The binder covers a surface of a bacterial sulfur carrier protein of molybdopterin biosynthesis, made mostly of strands and the loops beside them. The strands present phenylalanine, valine, leucine and proline side chains. Around them lie several basic residues, a loop bearing an arginine and a histidine, and the glycine-rich tail.

Target sequence: MKITVKLFAGFRDNRFKVAEQDVPEAATVSDILTALDISGPELGVALINGRHVPPEHVLVDGETLSLFPKVGGG

Starting antibody Fv: VH: EVQLVQSGAEVKKPGASVKVSCKASGYLSKKDMIHWVRQAPGQGLEWIGGIFYRDGDTFYRRKFQGRVTMTADTSTSTVYMELSSLRSEDTAVYYCARSLFTSGYLDYWGQGTLVTVSS VL: DVQVTQSPSSLSASVGDRVTITCRSSESLVDSRGKNYLSWYLHKPGKAPQLLIYEGSTRASGVPDRFSGSGSGTDFTLTISSLQPEDFATYYCQQEFAFPWTFGQGTKVEIK

A model of the two together, with the target as the first chain:
Amino acid sequence: MKITVKLFAGFRDNRFKVAEQDVPEAATVSDILTALDISGPELGVALINGRHVPPEHVLVDGETLSLFPKVGGG
Amino acid sequence: EVQLVQSGAEVKKPGASVKVSCKASGYLSKKDMIHWVRQAPGQGLEWIGGIFYRDGDTFYRRKFQGRVTMTADTSTSTVYMELSSLRSEDTAVYYCARSLFTSGYLDYWGQGTLVTVSS
Amino acid sequence: DVQVTQSPSSLSASVGDRVTITCRSSESLVDSRGKNYLSWYLHKPGKAPQLLIYEGSTRASGVPDRFSGSGSGTDFTLTISSLQPEDFATYYCQQEFAFPWTFGQGTKVEIK
Repeated sequence: MKITVKLFAGFRDNRFKVAEQDVPEAATVSDILTALDISGPELGVALINGRHVPPEHVLVDGETLSLFPKVGGG
Repeated sequence: EVQLVQSGAEVKKPGASVKVSCKASGYLSKKDMIHWVRQAPGQGLEWIGGIFYRDGDTFYRRKFQGRVTMTADTSTSTVYMELSSLRSEDTAVYYCARSLFTSGYLDYWGQGTLVTVSS
Repeated sequence: DVQVTQSPSSLSASVGDRVTITCRSSESLVDSRGKNYLSWYLHKPGKAPQLLIYEGSTRASGVPDRFSGSGSGTDFTLTISSLQPEDFATYYCQQEFAFPWTFGQGTKVEIK
């Protein structure tokens, strides 16, 4: 199945801004994080079509996933 | 602390465009979003959309998609909202406001810009 | 779209009264970590809106402690424990769980 992944802020560094991804059926947001070498602690929020979802969210064909890093931290 | 200062009131005819500016004092980083919210006479607050200040990515409410464009000029610390094909229903006070992108609550607001659309 | 609905639409109260405003969401606004994406604002004519409460219950900096927020998920409440003359305003709840962000229709609080 195909999903669109959008990365924000520092997640773009050495990656991409927007890319279409071919992923296995029943892939989760966590599976995308692993594929992009983004650790769970680095993730601030994940949005599917502008809606907050947990990392366990099962992706559906044609969805847009937006990934934002955590804010703050000194 | 951030202060947001908006451009002055505008009077426009139906079919025209308006471009409202929102200048930030203080530092805006890649973690900041600037949002636009309006209030028509006798109505409540309506979110129009937002822009990620450094990244330039935008999210627009569907009813404004195709009529609204938000841009940021980081060299002048200014965000712009342009609304085209104006109608009388677009008469409102337009506010810019700041959030952090992982939060979404609007902690700093501009003073508002009255846009009047009349024939 | 996520809808948030306030009750009442307006109210009249005396200085010193306890005022309660409710906000109900068409869907849950709490994430898996327990964070609520619901905020409250105060808005007076001719002025910018002012953030009062964020994340359901956290008072913004400089907001007096007579303002409190409670609730989680779909049902939220703003309470003013002892109404003051400067609290005459319209109050809005706002969800920031899903784009488009939406505001309640407002609750006008009139003193007297």

Residues are numbered sequentially along each chain, not by an antibody numbering scheme. All structures and changes in binding described here were computed, and none was checked by measurement.

In the starting model, the heavy-chain loops lay over the target's Phe8, Ala9, Arg12, Val45, Phe68, Pro69 and Val71, while the light-chain loops met Gly44 and the stretch from Gly50 to His52. This Fv served as the first running best.

The first design carried heavy-chain K31Y, in CDR-H1. From the prediction, it seemed that this edit was highly favorable to binding. Lys31 had rested against the target's Val71 and formed a hydrogen bond to the backbone of Gly72. The tyrosine gave up that bond but kept Val71 and also reached Ala9. A broad ring spanning these small nonpolar side chains was probably worth more than a polar link from a flexible lysine to the tail. The edit was carried forward.

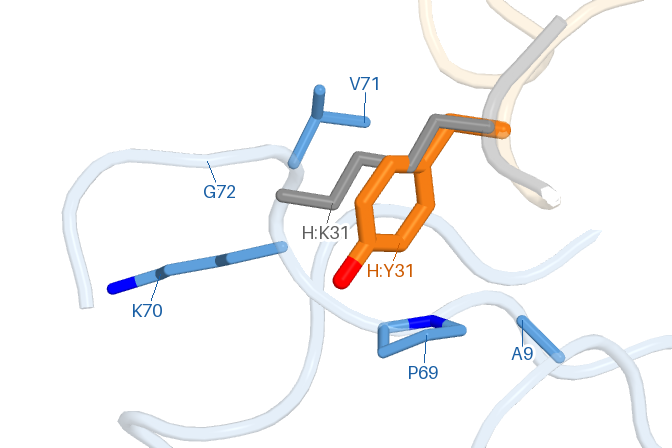
Heavy-chain K31Y, with the old side chain in gray, the new one in orange, and the target's Ala9, Pro69, Lys70, Val71 and Gly72 in blue. Each close-up shows one of several predicted models, with close polar atoms joined by dashes; only those that persist from model to model count as bonds in the text.

Assuming the binder acquired light-chain F99G, in CDR-L3, the complex was expected to be about as stable as before. Phe99 had leaned on the target's Leu47 and Gly50, and its backbone was hydrogen-bonded to that of Gly50. Glycine lost the packing and preserved the bond, which suggests that the main chain mattered more here than the ring. The running best kept Phe99.

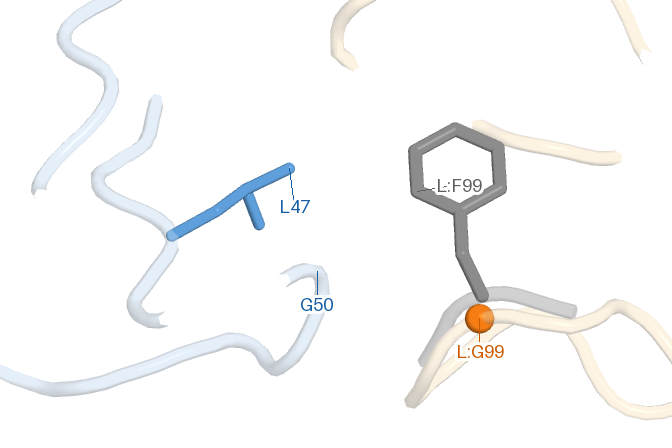
Light-chain F99G beside the target's Leu47 and Gly50.

The computed outcome of heavy-chain T102L, in CDR-H3, was a greatly destabilized complex. Thr102 had fitted against the target's Gly44, Val45 and Val71, whereas leucine met Val45, Leu47 and Phe68. Its neighbors suffered too: heavy-chain Leu100 came away from the target's Val71, and heavy-chain Phe101 from Ala9. The longer side chain apparently could not be housed without shifting the loop, so even a nonpolar site may have no room for a larger nonpolar residue. The edit was dropped.

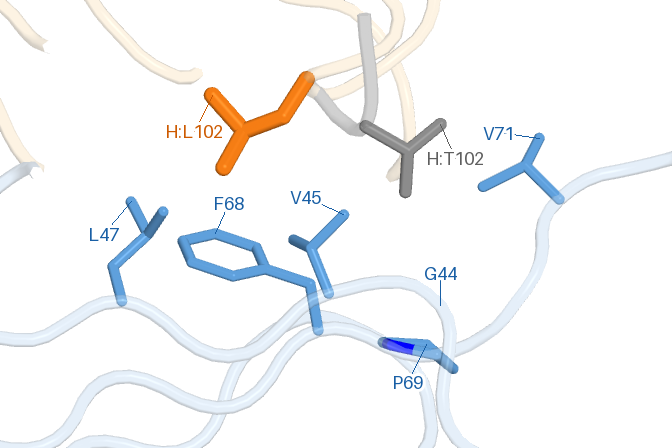
Heavy-chain T102L among the target's Gly44, Val45, Leu47, Phe68 and Val71.

Relative to the running best, light-chain F97G, in CDR-L3, sharply weakened the predicted association. Phe97 had lain against the target's Arg51 and His52, pairing its backbone with that of His52. With glycine, the binder was modelled in a different pose, where this position only grazed the target's Ala9, Pro69 and Val71. Removing the ring while freeing the backbone may have cost the loop its ability to hold the binder in register. Phe97 stayed.

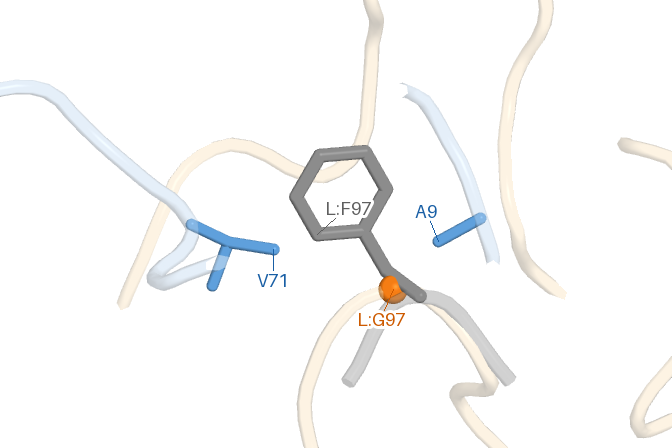
Light-chain F97G, with the earlier binder superimposed on this design's pose and the target's Ala9 and Val71 drawn.

With heavy-chain F101W present in CDR-H3, the binder's hold was predicted to loosen. Phe101 had nestled among the target's Ala9, Phe68 and Pro69. Tryptophan retained these partners, added Phe8 and donated a hydrogen bond to the backbone of Pro69. The contacts alone do not explain the result, although the larger ring may have fitted only with strain. A longer list of contacts need not mean a better design, and this one was set aside.

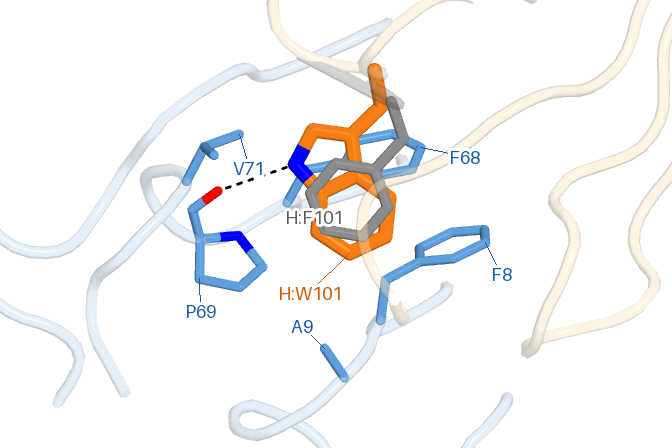
Heavy-chain F101W with the target's Phe8, Ala9, Phe68, Pro69 and Val71.

Light-chain R33D, placed in CDR-L1 of the running best, appeared in the model to be unfavorable to binding. Arg33 had made a hydrogen bond to the backbone of the target's Gly44, and aspartate found no lasting partner. Arginine is long and can donate to a backbone carbonyl, while aspartate is short and normally only accepts, which probably accounts for the loss. Arg33 was retained.

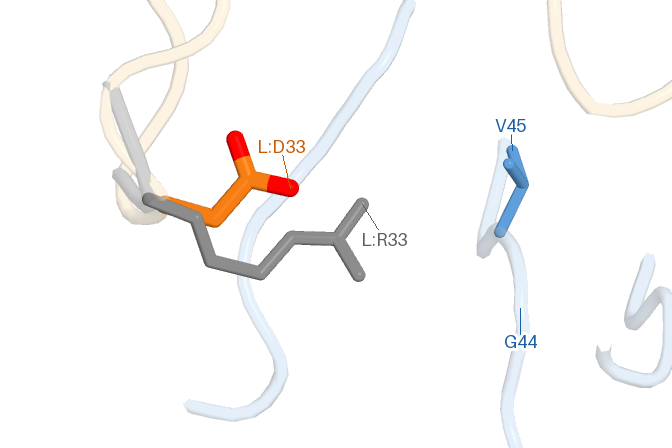
Light-chain R33D near the target's Gly44 and Val45.

Assuming the binder took on light-chain S32Y, also in CDR-L1, the complex was expected to be more stable. Ser32 had only brushed the target's Pro54, but tyrosine lay against both Pro54 and Pro55. Aromatic faces associate well with proline rings, and the larger residue seems to have covered a surface that serine could scarcely reach. This design, with heavy-chain K31Y and light-chain S32Y, became the running best.

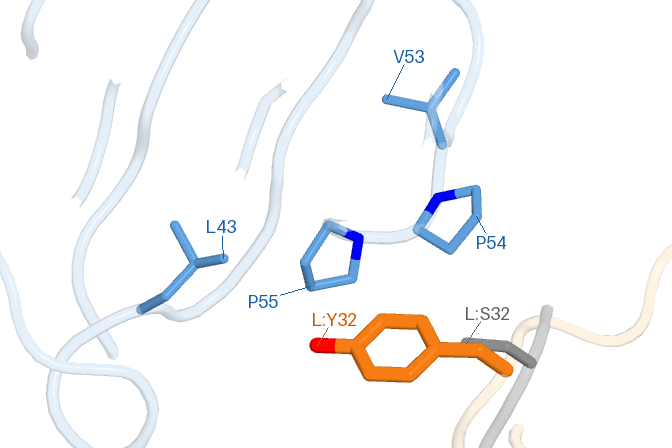
Light-chain S32Y with the target's Leu43, Val53, Pro54 and Pro55.

For heavy-chain F101D, the predicted outcome was severe destabilization of the complex. Where phenylalanine had engaged the target's Ala9, Phe68 and Pro69, aspartate made only a glancing contact with Val71. Elsewhere, heavy-chain Thr102 traded the target's Gly44 and Val45 for Phe68, heavy-chain Asp55 left Phe8, and heavy-chain Tyr31 picked up Pro69. A short, charged group is costly to strip of water and fills little of a nonpolar site, which likely explains the result. The edit was discarded.

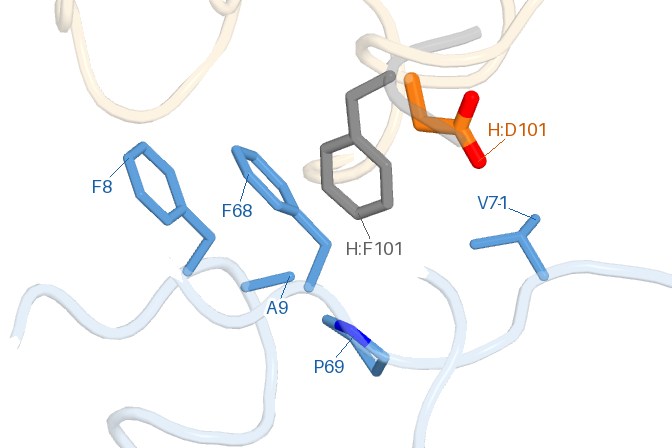
Heavy-chain F101D with the target's Phe8, Ala9, Phe68, Pro69 and Val71.

Compared with the running best, light-chain R33W greatly weakened the modelled association. Tryptophan settled against the target's Pro55, and arginine's hydrogen bond to the Gly44 backbone disappeared. An acid and a large aromatic had now both lost that bond and both fared worse, pointing to a need for arginine's reach and donor groups. The contacts do not show why tryptophan cost so much. Arg33 again stayed.

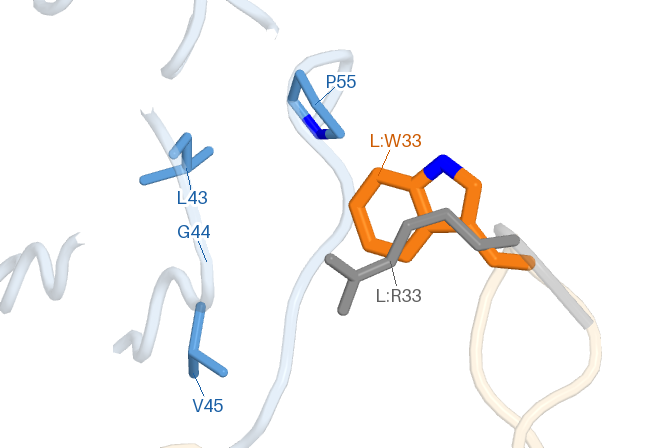
Light-chain R33W with the target's Leu43, Gly44, Val45 and Pro55.

With light-chain E27L present in CDR-L1, the binder's grip was predicted to hold about steady. Glu27 had formed a salt bridge with the target's Arg51, and leucine rested against the same residue instead, while light-chain Phe99 picked up contact with the target's Leu47. Salt bridges often yield little net benefit when water competes for both charges, so packing may have been an even trade. The running best did not change.

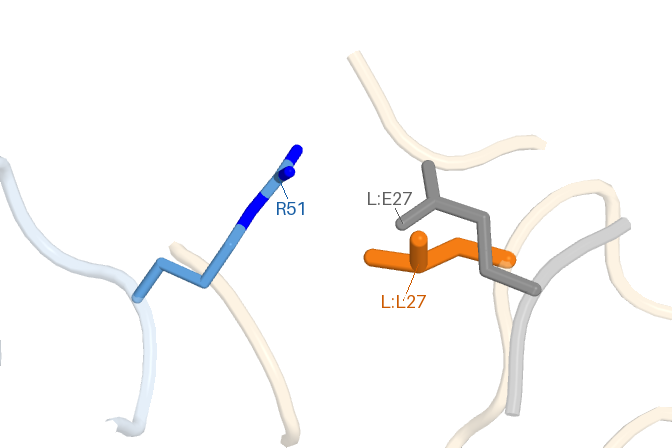
Light-chain E27L beside the target's Arg51.

It seemed from the computation that light-chain F97V was unfavorable to binding. Valine preserved the backbone pairing with the target's His52 but lost the ring's contacts with Arg51 and His52. Because the design declined even with the hydrogen bond intact, the ring itself probably contributed. This also fits the heavier penalty for glycine, which had kept neither. The edit was not adopted.

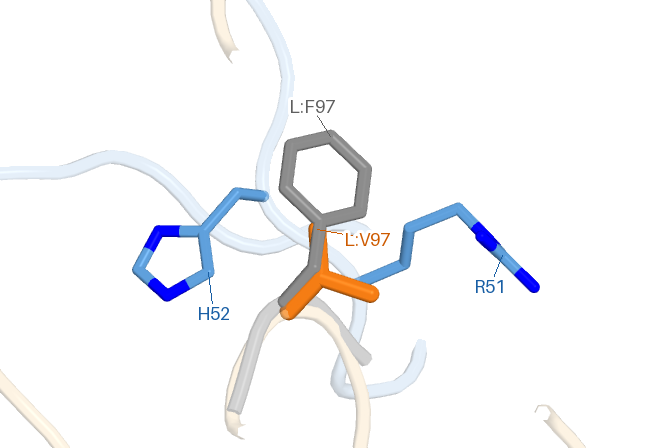
Light-chain F97V beside the target's Arg51 and His52.

If the binder acquired light-chain E96A, in CDR-L3, the complex was expected to become more stable. Glu96 had hardly met the target's His52, whereas Ala96 formed a hydrogen bond to it through its own backbone. In addition, light-chain Arg33 gained a bond to the backbone of the target's Leu43, and light-chain Phe99 gained contact with Leu47. The benefit was probably indirect, with removal of a larger, charged side chain letting the light-chain loops settle. The edit was kept, so the running best carried heavy-chain K31Y and light-chain S32Y/E96A.

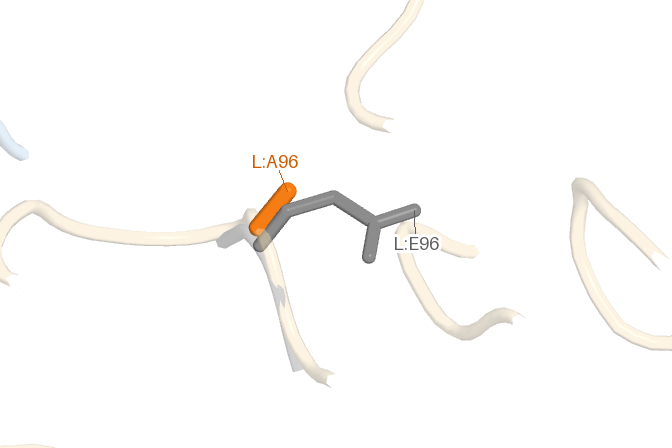
Light-chain E96A, with no target residue near enough to be drawn.

The computed outcome of light-chain E27Y was a complex of essentially unchanged stability. Like leucine before it, tyrosine replaced the salt bridge to the target's Arg51 with packing against that residue. Acidic, aliphatic and aromatic side chains thus all seemed acceptable here. Glu27 remained.

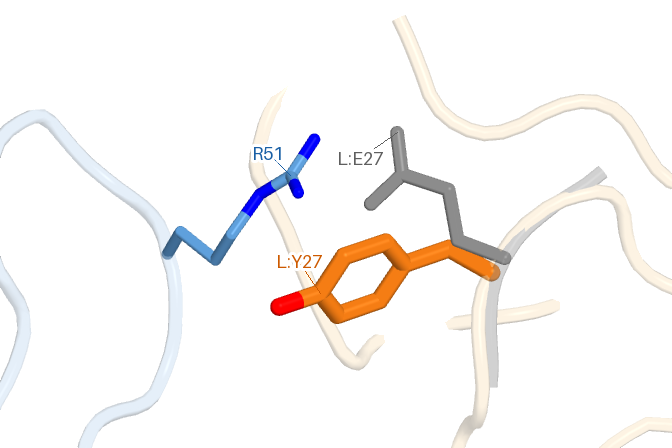
Light-chain E27Y beside the target's Arg51.

Relative to the running best, heavy-chain F52L, in CDR-H2, did not appreciably alter the predicted association. Leucine touched the target's Phe8 and Phe68 as phenylalanine had, although heavy-chain Tyr31 lost contact with the target's Ala9 and heavy-chain Asp55 with Phe8. Nonpolar bulk appeared sufficient at this position, even opposite aromatic partners. The running best kept Phe52.

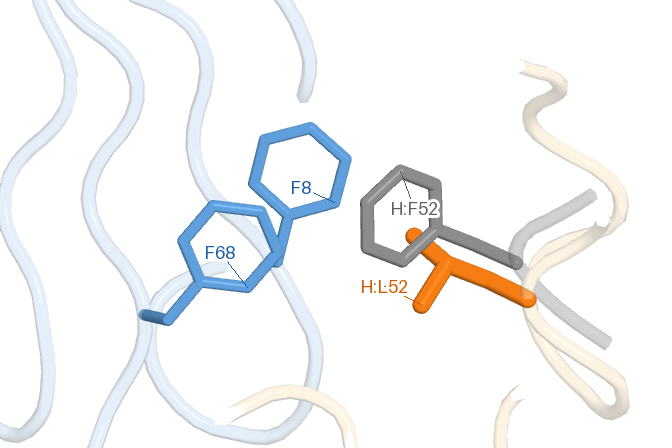
Heavy-chain F52L with the target's Phe8 and Phe68.

With heavy-chain F101Y in place, the binder's hold was expected to stay much the same. Tyrosine kept the target's Phe68 and Pro69, exchanged Ala9 for Val71 and formed a hydrogen bond to the Pro69 backbone, while heavy-chain Leu100 lost its contact with Val71. Neither tyrosine nor tryptophan had turned a bond to Pro69 into a net gain, so the fit of a ring about the size of phenylalanine's probably counted most. Phe101 was retained.

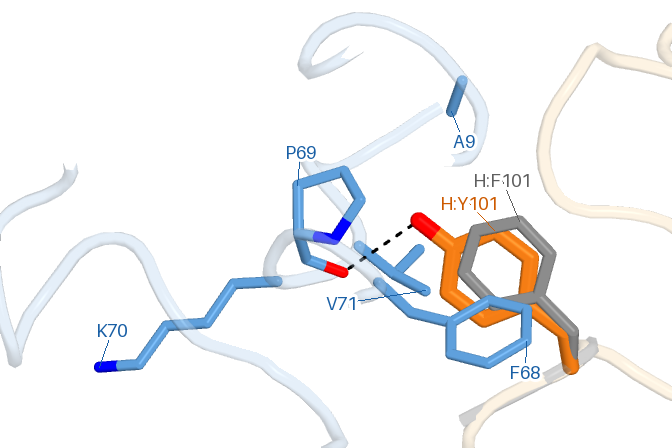
Heavy-chain F101Y with the target's Ala9, Phe68, Pro69, Lys70 and Val71.

Heavy-chain F59H, placed in CDR-H2 of the running best, seemed inconsequential for predicted binding. Phe59 had rested on the target's Gly50, and histidine made no persistent contact. As with light-chain Phe99, a ring lying against this glycine apparently added little. The edit was not carried forward.

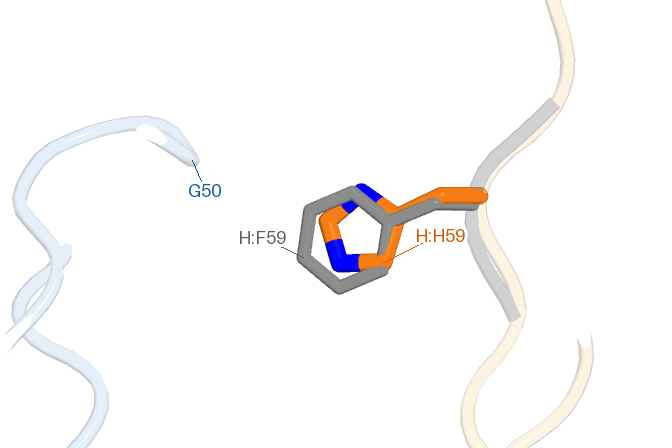
Heavy-chain F59H near the target's Gly50.

The best design overall combined heavy-chain K31Y with light-chain S32Y/E96A. It was predicted to bind far better than the starting Fv, and its interface was modelled with confidence.

Final sequence: VH: EVQLVQSGAEVKKPGASVKVSCKASGYLSKYDMIHWVRQAPGQGLEWIGGIFYRDGDTFYRRKFQGRVTMTADTSTSTVYMELSSLRSEDTAVYYCARSLFTSGYLDYWGQGTLVTVSS VL: DVQVTQSPSSLSASVGDRVTITCRSSESLVDYRGKNYLSWYLHKPGKAPQLLIYEGSTRASGVPDRFSGSGSGTDFTLTISSLQPEDFATYYCQQAFAFPWTFGQGTKVEIK

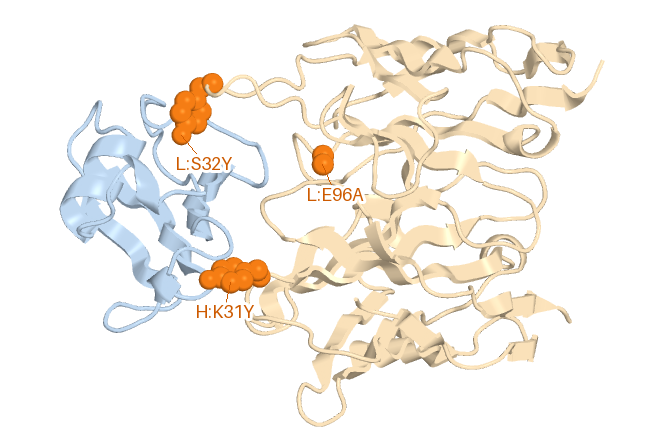
The whole final complex, with the target in pale blue, the binder in pale orange and the side chains that differ from the start as orange spheres.

Against this target, the predictions favor a heavy chain that closely fits the nonpolar patch around Ala9, Val45, Phe68, Pro69 and Val71. That means tyrosine at heavy-chain position 31, phenylalanine or tyrosine at 101, and a compact residue such as threonine at 102. On the light chain, they favor tyrosine at 32 over the target's Pro54 and Pro55, arginine at 33 to reach the backbone of Leu43 and Gly44, a small neutral alanine at 96, and phenylalanine at 97 against Arg51 and His52, with its backbone pairing intact. Light-chain positions 27 and 99 and heavy-chain positions 52 and 59 tolerated the replacements tried. The predictions argue against an acid or an oversized ring at heavy-chain 101, leucine's extra bulk at heavy-chain 102, trimming the ring from light-chain 97, and giving up the backbone hydrogen bonding of light-chain Arg33.